Designing a minibinder against a DUF3907 family protein

How can a small protein grip a surface where acids, bases and hydrocarbon lie side by side? This is the problem posed by a mostly helical site on a DUF3907 family protein from Bacillaceae. A binder must cover the nonpolar side chains while offering partners to the charged groups it takes away from water. Ours has 63 residues and three helices.

Target sequence: MNEFMMGTQVQRIHSFLEEVIIQLEEYLNSVTIHTLLKEKPGDRVYYEGLFSNLRRLVVYCEEGLDASASVLQHDSFKMDIAEKVLYKIYHKCIIQYYSPRYNLWFEDLRISYPEESVIRFRQEPPDCFAELLRNVEGDFHGAREDLAEFETEYRHRRLSSKG

Starting binder: MLRIRAIRQALVDALENEDYGEAADRLERLVEEHADELSPEERERAQRIIDRLRRWAENDYRD

A model of the two together, with the target as the first chain:
Amino acid sequence: MNEFMMGTQVQRIHSFLEEVIIQLEEYLNSVTIHTLLKEKPGDRVYYEGLFSNLRRLVVYCEEGLDASASVLQHDSFKMDIAEKVLYKIYHKCIIQYYSPRYNLWFEDLRISYPEESVIRFRQEPPDCFAELLRNVEGDFHGAREDLAEFETEYRHRRLSSKG
Amino acid sequence: MLRIRAIRQALVDALENEDYGEAADRLERLVEEHADELSPEERERAQRIIDRLRRWAENDYRD
Repeated sequence: MNEFMMGTQVQRIHSFLEEVIIQLEEYLNSVTIHTLLKEKPGDRVYYEGLFSNLRRLVVYCEEGLDASASVLQHDSFKMDIAEKVLYKIYHKCIIQYYSPRYNLWFEDLRISYPEESVIRFRQEPPDCFAELLRNVEGDFHGAREDLAEFETEYRHRRLSSKG
Repeated sequence: MLRIRAIRQALVDALENEDYGEAADRLERLVEEHADELSPEERERAQRIIDRLRRWAENDYRD
């Protein structure tokens, strides 16, 4: 991976984070736990968990957005910093979308794209929450595919560098 | 740079403790203590994070 290719990859990931943060924040600004319970009576603790995971996702995506912006704005492109930033984004943002804390929702690996959604919920969620996750799923899928080869190669290099 | 890291750490701590009101209060005090050291842009960002934390705390409080 050369500097030009890595810089382009960081820019794509920065755009991805910018787009999903807007959607996630807009939802969190307009929907409350009270709204969810009113729309669909259900387990308040489960709904609180859904919001907790969504809030975590927003925070880590913003952290990734800031870090990627810093890489792009620096006087000289620093390859090693860019790689560490992309690795963090993969694991703290992308993987967390598919594997949130406590598996309150999760990826159904038996489903192949382009089916409607691979995300399954531990309990039946309010429709608006499921719709949010569905609306951003394509963005997360594209970002995961974009970073898949990088993450595998970077992880292998980290393990091998112990020698 | 140090102020951004402290703000980020407060937000991470809020996520782990799930006490957003306390986190907002702590962050507000930190910003006030360092007000002369923060740029207008940094203060605006910190205020947005404080407002977000208070909103999340209020959302959890409502029954």

All structures and binding effects here come from calculation, and none from experiment. Each mutant carries one substitution in the binder and is compared with the reference, meaning the best design so far. The starting binder is our first reference.

1. D60G removes an aspartate in helix 3 that forms a salt bridge with target R55. As a result, predicted affinity is lost, and the reference stands. Glycine only grazes target I33 and R44. It has no side chain to offer the arginine and is a poor helix former, and either could explain the loss.

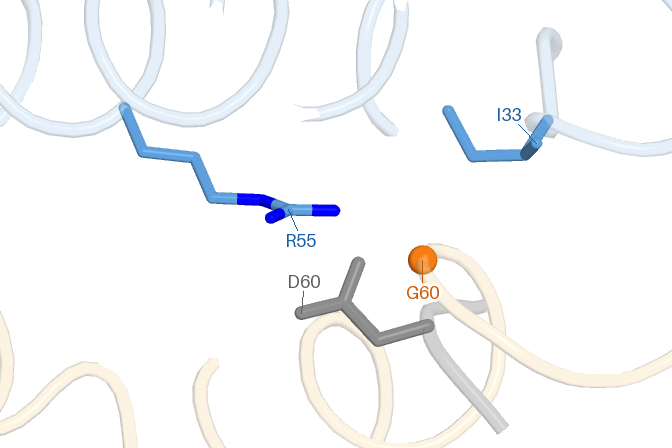
D60G near target I33 and R55, with the old side chain in gray, the new in orange and target residues in blue. Here and below, any dashes link polar atoms that lie close in one sampled model; some don't hold up in repeat predictions, and the text doesn't count them.

2. D60N replaces the same bridging aspartate with its amide. The predicted effect is that binding gets neither stronger nor weaker, so D60 stays. Asparagine hydrogen-bonds to target R55, and binder N59 gains a hydrogen bond to the backbone of target I33. Taken with the glycine mutant, this suggests that a polar side chain serves here even without a charge.

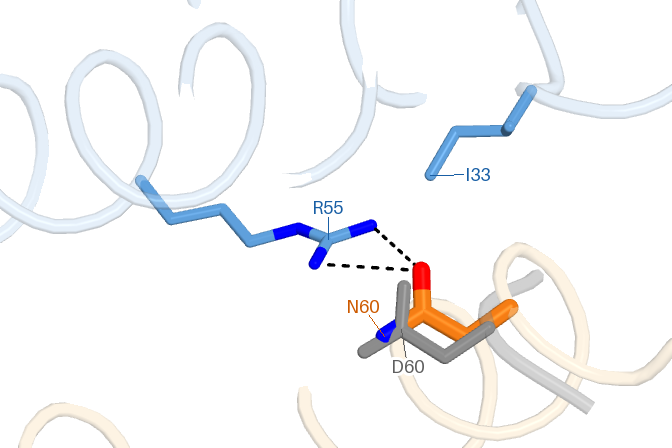
D60N with target I33 and R55.

3. V12E puts an acid in helix 1, in place of a valine that has no steady target contact. Judged against the reference, the mutant's predicted hold is much firmer, and it becomes the new reference. Yet E12 only brushes target R56, Y60 and K92. Elsewhere, binder R52 and W56 now pack on target V58 and binder N59 bonds to the backbone of target L28, while binder L15 leaves target R55. Attraction between the acid and the nearby bases is a plausible cause, though the light contacts do not establish it.

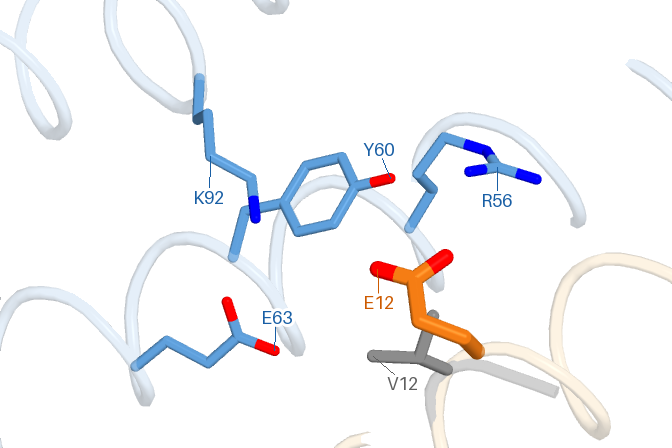
V12E with target R56, Y60, E63 and K92.

4. R8K exchanges one base for another in helix 1, where the reference's arginine makes only glancing contact with target E63. The model says the interface is about as strong as before, and we keep R8. Lysine touches E63 just as lightly. Either long, positive side chain seems to serve.

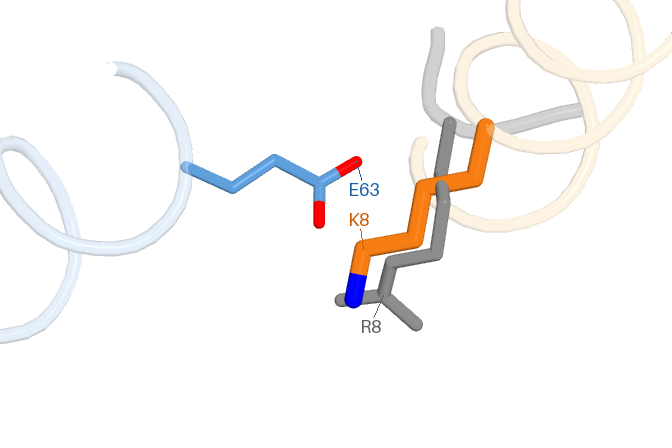
R8K with target E63.

5. E58A shortens a helix 3 glutamate that has no lasting contact with the target. Following this substitution, the binder is expected to bind about as tightly as the reference, which is unchanged. Alanine makes no steady contact either. It suits a helix well, and the lost charge apparently contributes little.

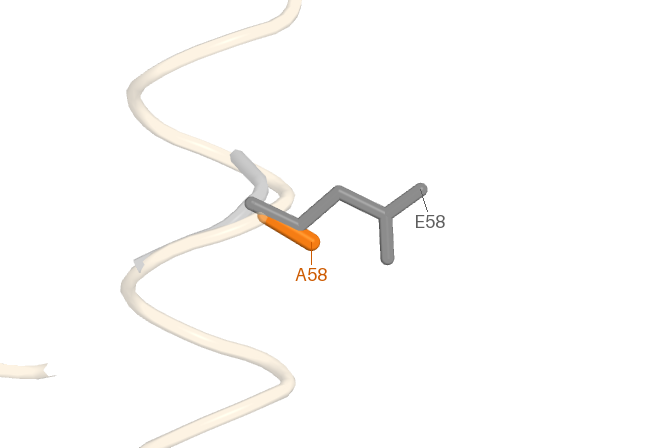
E58A, with no target residue close enough to be drawn.

6. N59S alters a helix 3 asparagine that hydrogen-bonds to the backbone of target L28 and packs against target T32. The computed effect on binding is essentially null, and N59 remains. Serine barely reaches target T32 and R55. The asparagine's contacts therefore look dispensable, perhaps because water can satisfy the same polar groups.

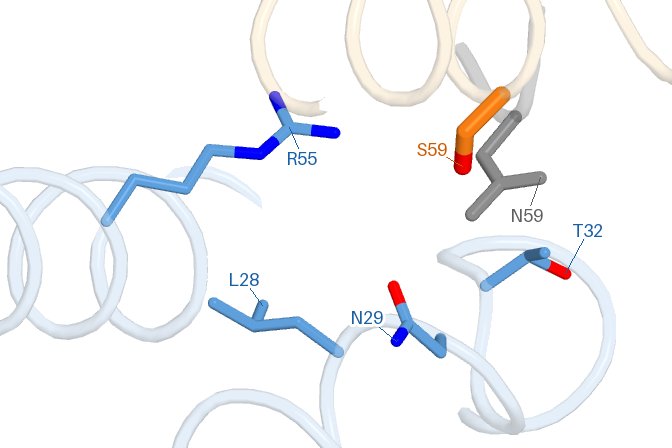
N59S with target L28, N29, T32 and R55.

7. E16P replaces a helix 1 glutamate that forms salt bridges with target R56 and R101. As a result, a great deal of predicted affinity is lost, and the mutant is set aside. Proline merely grazes target R56. Binder R8 gains a bridge to target D66, but binder R52 and N59 lose their contacts with target V58 and L28, respectively. Proline both removes the charge and tends to disrupt a helix, so we cannot separate these causes.

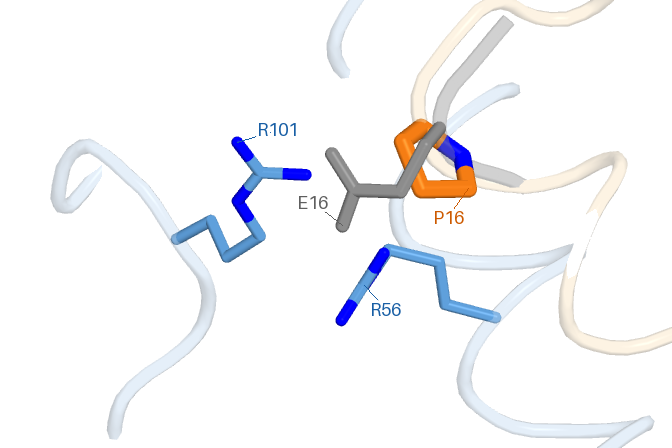
E16P with target R56 and R101.

8. W56F shrinks the helix 3 aromatic that packs against target L28, R55, V58 and V59. The predicted effect is that binding gets stronger, and this mutant becomes the reference. Phenylalanine packs on L28, R55 and V59 and adds a backbone hydrogen bond with target R55. Binder R45 trades its bridge to target D66 for a hydrogen bond to target S70, binder R62 settles on target T32, and binder R55 loses its bond to target N29. The smaller ring may fit this largely nonpolar patch more comfortably.

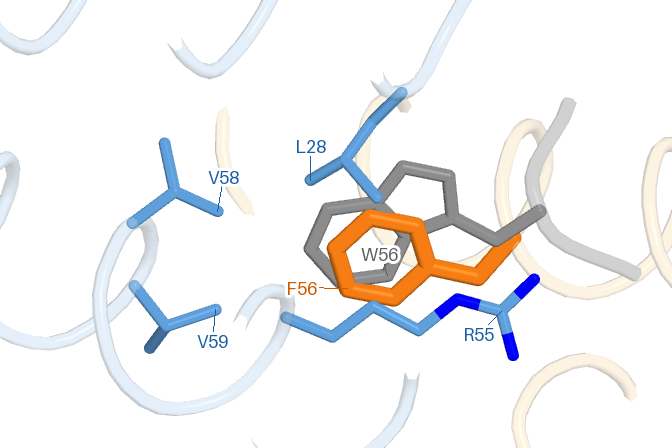
W56F with target L28, R55, V58 and V59.

9. R48F puts an aromatic ring in helix 3, where arginine forms salt bridges with target E62 and D66. Against the reference, the modelled hold is far looser, so R48 stays. Phenylalanine packs on target E62, while binder L15 no longer packs on target Y60. Binder R45 and R52 also lose contact with target S70 and V58, respectively. A ring probably shields the acids from water without compensating their charge.

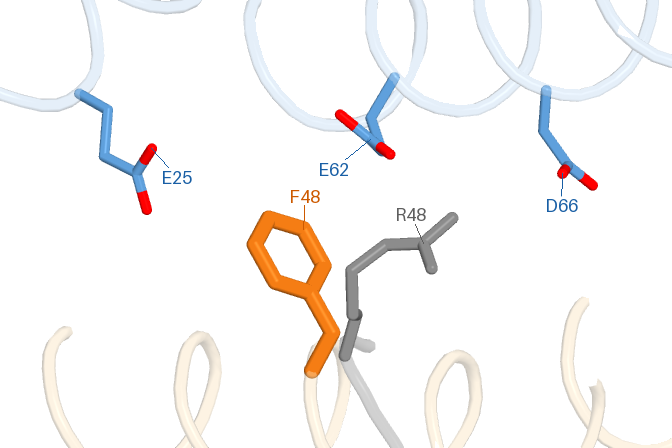
R48F with target E25, E62 and D66.

10. L15W enlarges a helix 1 leucine that packs on target R56, V59 and Y60 and shares a backbone hydrogen bond with R56. The model says the interface is greatly weakened, and leucine is retained. No reliable bound arrangement emerges, so there are no new contacts to interpret. One reasonable inference is that the space is too small for an indole ring.

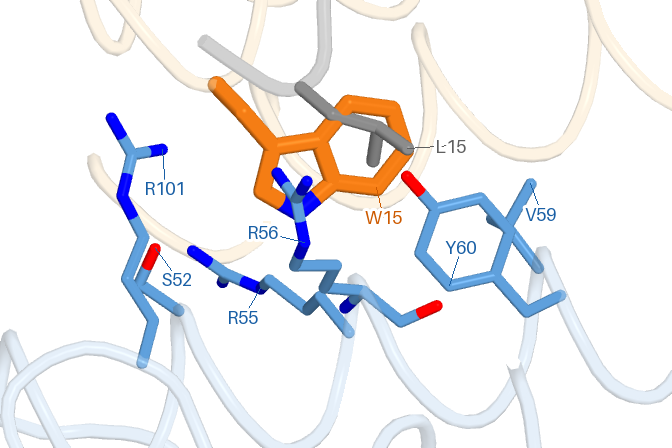
L15W with target S52, R55, R56, V59, Y60 and R101.

11. R48Y offers a hydroxyl-bearing ring in place of the arginine that bridges target E62 and D66. The binder is predicted to bind much less tightly, and the reference stands. Tyrosine packs on target E62 and hydrogen-bonds to target E25. Binder R45 turns from target S70 to bridge E62 and D66, while binder E12 loses a bridge it had acquired to target R56. As with phenylalanine, lost charge or ring bulk may be responsible, and the hydroxyl does not make up for it.

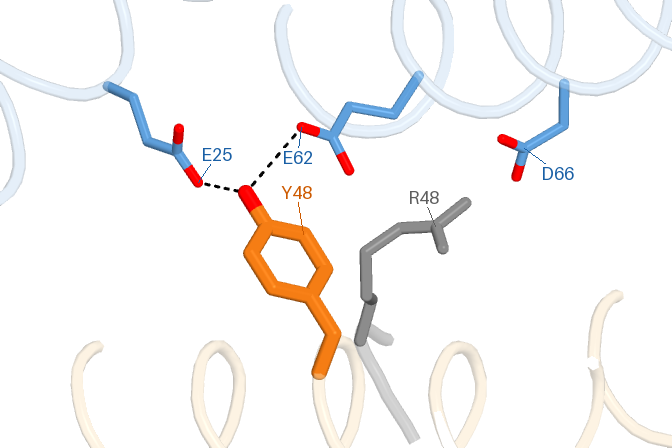
R48Y with target E25, E62 and D66.

12. R8A truncates the helix 1 arginine, which in the present reference has no steady target contact. The computed effect on binding is strongly unfavorable, so R8 stays. Alanine has no steady contact either, but binder R45, R48 and F56 lose polar links to target S70, E62 and R55, respectively. Contacts at position 8 do not explain this result. Since lysine was tolerated in an earlier reference, a long positive side chain may help indirectly.

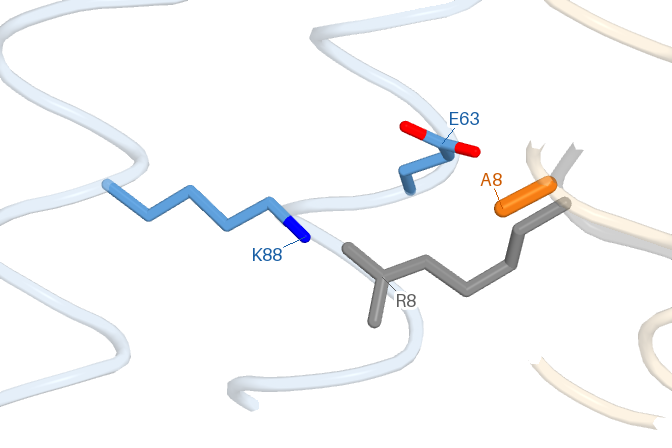
R8A with target E63 and K88.

13. R45Q neutralizes a helix 3 arginine that packs on target D66 and hydrogen-bonds to target S70. As a result, predicted affinity is gained, and we carry the substitution forward in a new reference. Glutamine keeps those contacts. In addition, binder M1 packs on target A67 and K88, and binder E41 hydrogen-bonds to target S70. The shorter side chain may let this end of the binder settle closer.

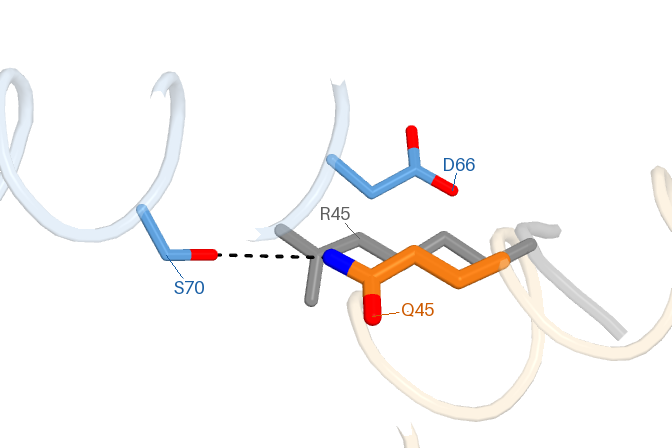
R45Q with target D66 and S70.

14. N59H replaces the asparagine that now hydrogen-bonds to target R55 and to the backbone of target L28 and V31. Binding is expected to be neither stronger nor weaker, and we keep N59. Histidine preserves the backbone bonds and packs on target N29, T32 and F51. Binder I49 gains packing on target E63, while binder M1 and D63 lose theirs on target A67 and H34, respectively. Serine and histidine together suggest a permissive position, where more contacts need not raise the predicted affinity.

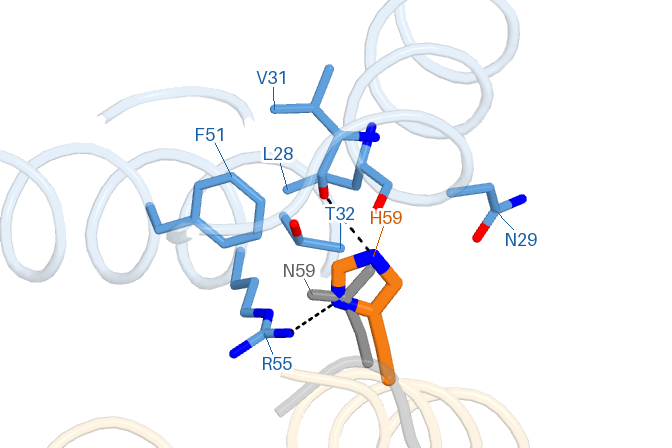
N59H with target L28, N29, V31, T32, F51 and R55.

15. E12A removes the helix 1 glutamate, which in this reference bridges target R56 and K92 and both packs on and hydrogen-bonds to target Y60. The mutant's predicted hold is far looser, so E12 remains. Alanine has no steady contact, binder L15 comes off target Y60, and binder M1 leaves target A67 and K88. Neither valine nor alanine matches glutamate here, which supports the inference that this basic patch wants an acid.

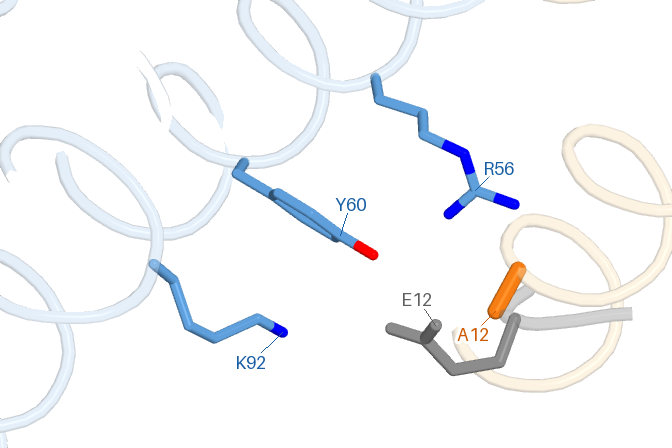
E12A with target R56, Y60 and K92.

16. R48Y is now made in the reference carrying Q45, where R48 forms a salt bridge with target D66. The model says the interface is severely weakened, and the reference is unchanged. It finds no dependable placement for the binder. Position 45 no longer has an arginine that could turn toward the target's acids, which may make the loss of R48 harder to absorb.

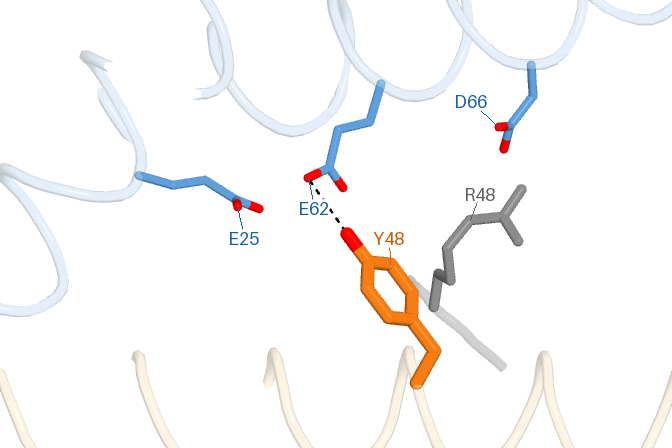
R48Y in the Q45 background, with target E25, E62 and D66.

17. Y20D puts a short acid in helix 2, replacing a tyrosine that packs against target R55. The binder is expected to bind far less tightly, so Y20 stays. The complex is too uncertain for us to read its contacts. Although an acid near an arginine sounds attractive, the ring probably supplies a broad packing surface that aspartate cannot, and it may also support the binder's fold.

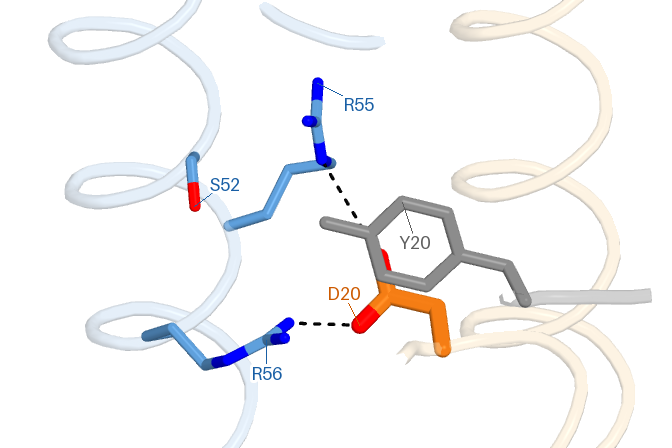
Y20D with target S52, R55 and R56.

18. D63M changes the binder's C-terminal loop residue, which hydrogen-bonds to target T32 and packs on target I33 and H34, bonding to their backbone as well. The computed effect on binding is about null, and D63 is kept. Methionine packs on target T32 and H34, and binder N59 gains a hydrogen bond to target N29. This chain end seems able to use either polar or nonpolar contacts.

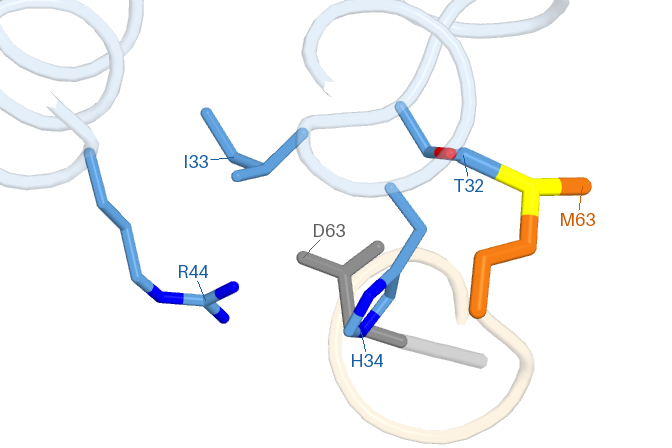
D63M with target T32, I33, H34 and R44.

The best design overall is mutant 13, which combines V12E, W56F and R45Q. Its interface is modelled with confidence, and it is predicted to bind far better than the starting binder.

Final binder: MLRIRAIRQALEDALENEDYGEAADRLERLVEEHADELSPEEREQAQRIIDRLRRFAENDYRD

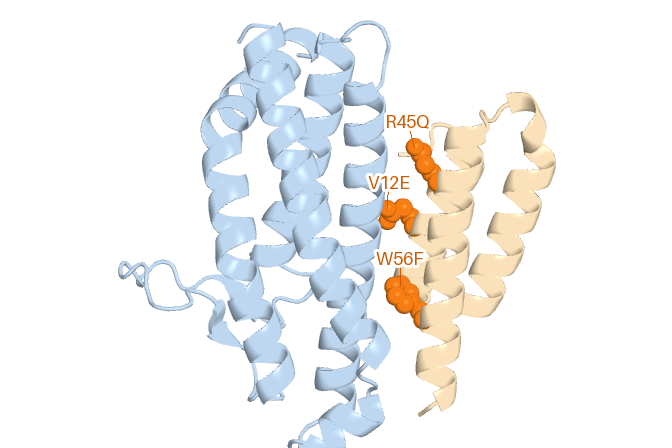
The final complex, with the target in pale blue, the binder in pale orange and the side chains that differ from the start as orange spheres.

What does this target want? The predictions favor a close-fitting nonpolar center with matched charges around it. In the center, they favor leucine over tryptophan at binder position 15, against target R56, V59 and Y60, and phenylalanine over tryptophan at position 56, against target R55, V58 and V59. Binder Y20 is worth keeping against target R55.

Around this center, the predictions favor glutamates at binder positions 12 and 16, facing target R56, K92 and R101, and arginine at position 48, facing target D66. Binder R52 and R55 also bridge acids on the target, though neither is tested by substitution. Position 45 does better with neutral glutamine than with arginine. Position 8 appears to need a long base despite its scant contact, and position 60 a polar partner for target R55. Positions 58, 59 and 63 tolerate the changes tried.

The substitutions to avoid in the binder, on these predictions, are aromatic rings at 48, tryptophan at 15, proline at 16, aspartate at 20, glycine at 60, and alanine at 8 or 12.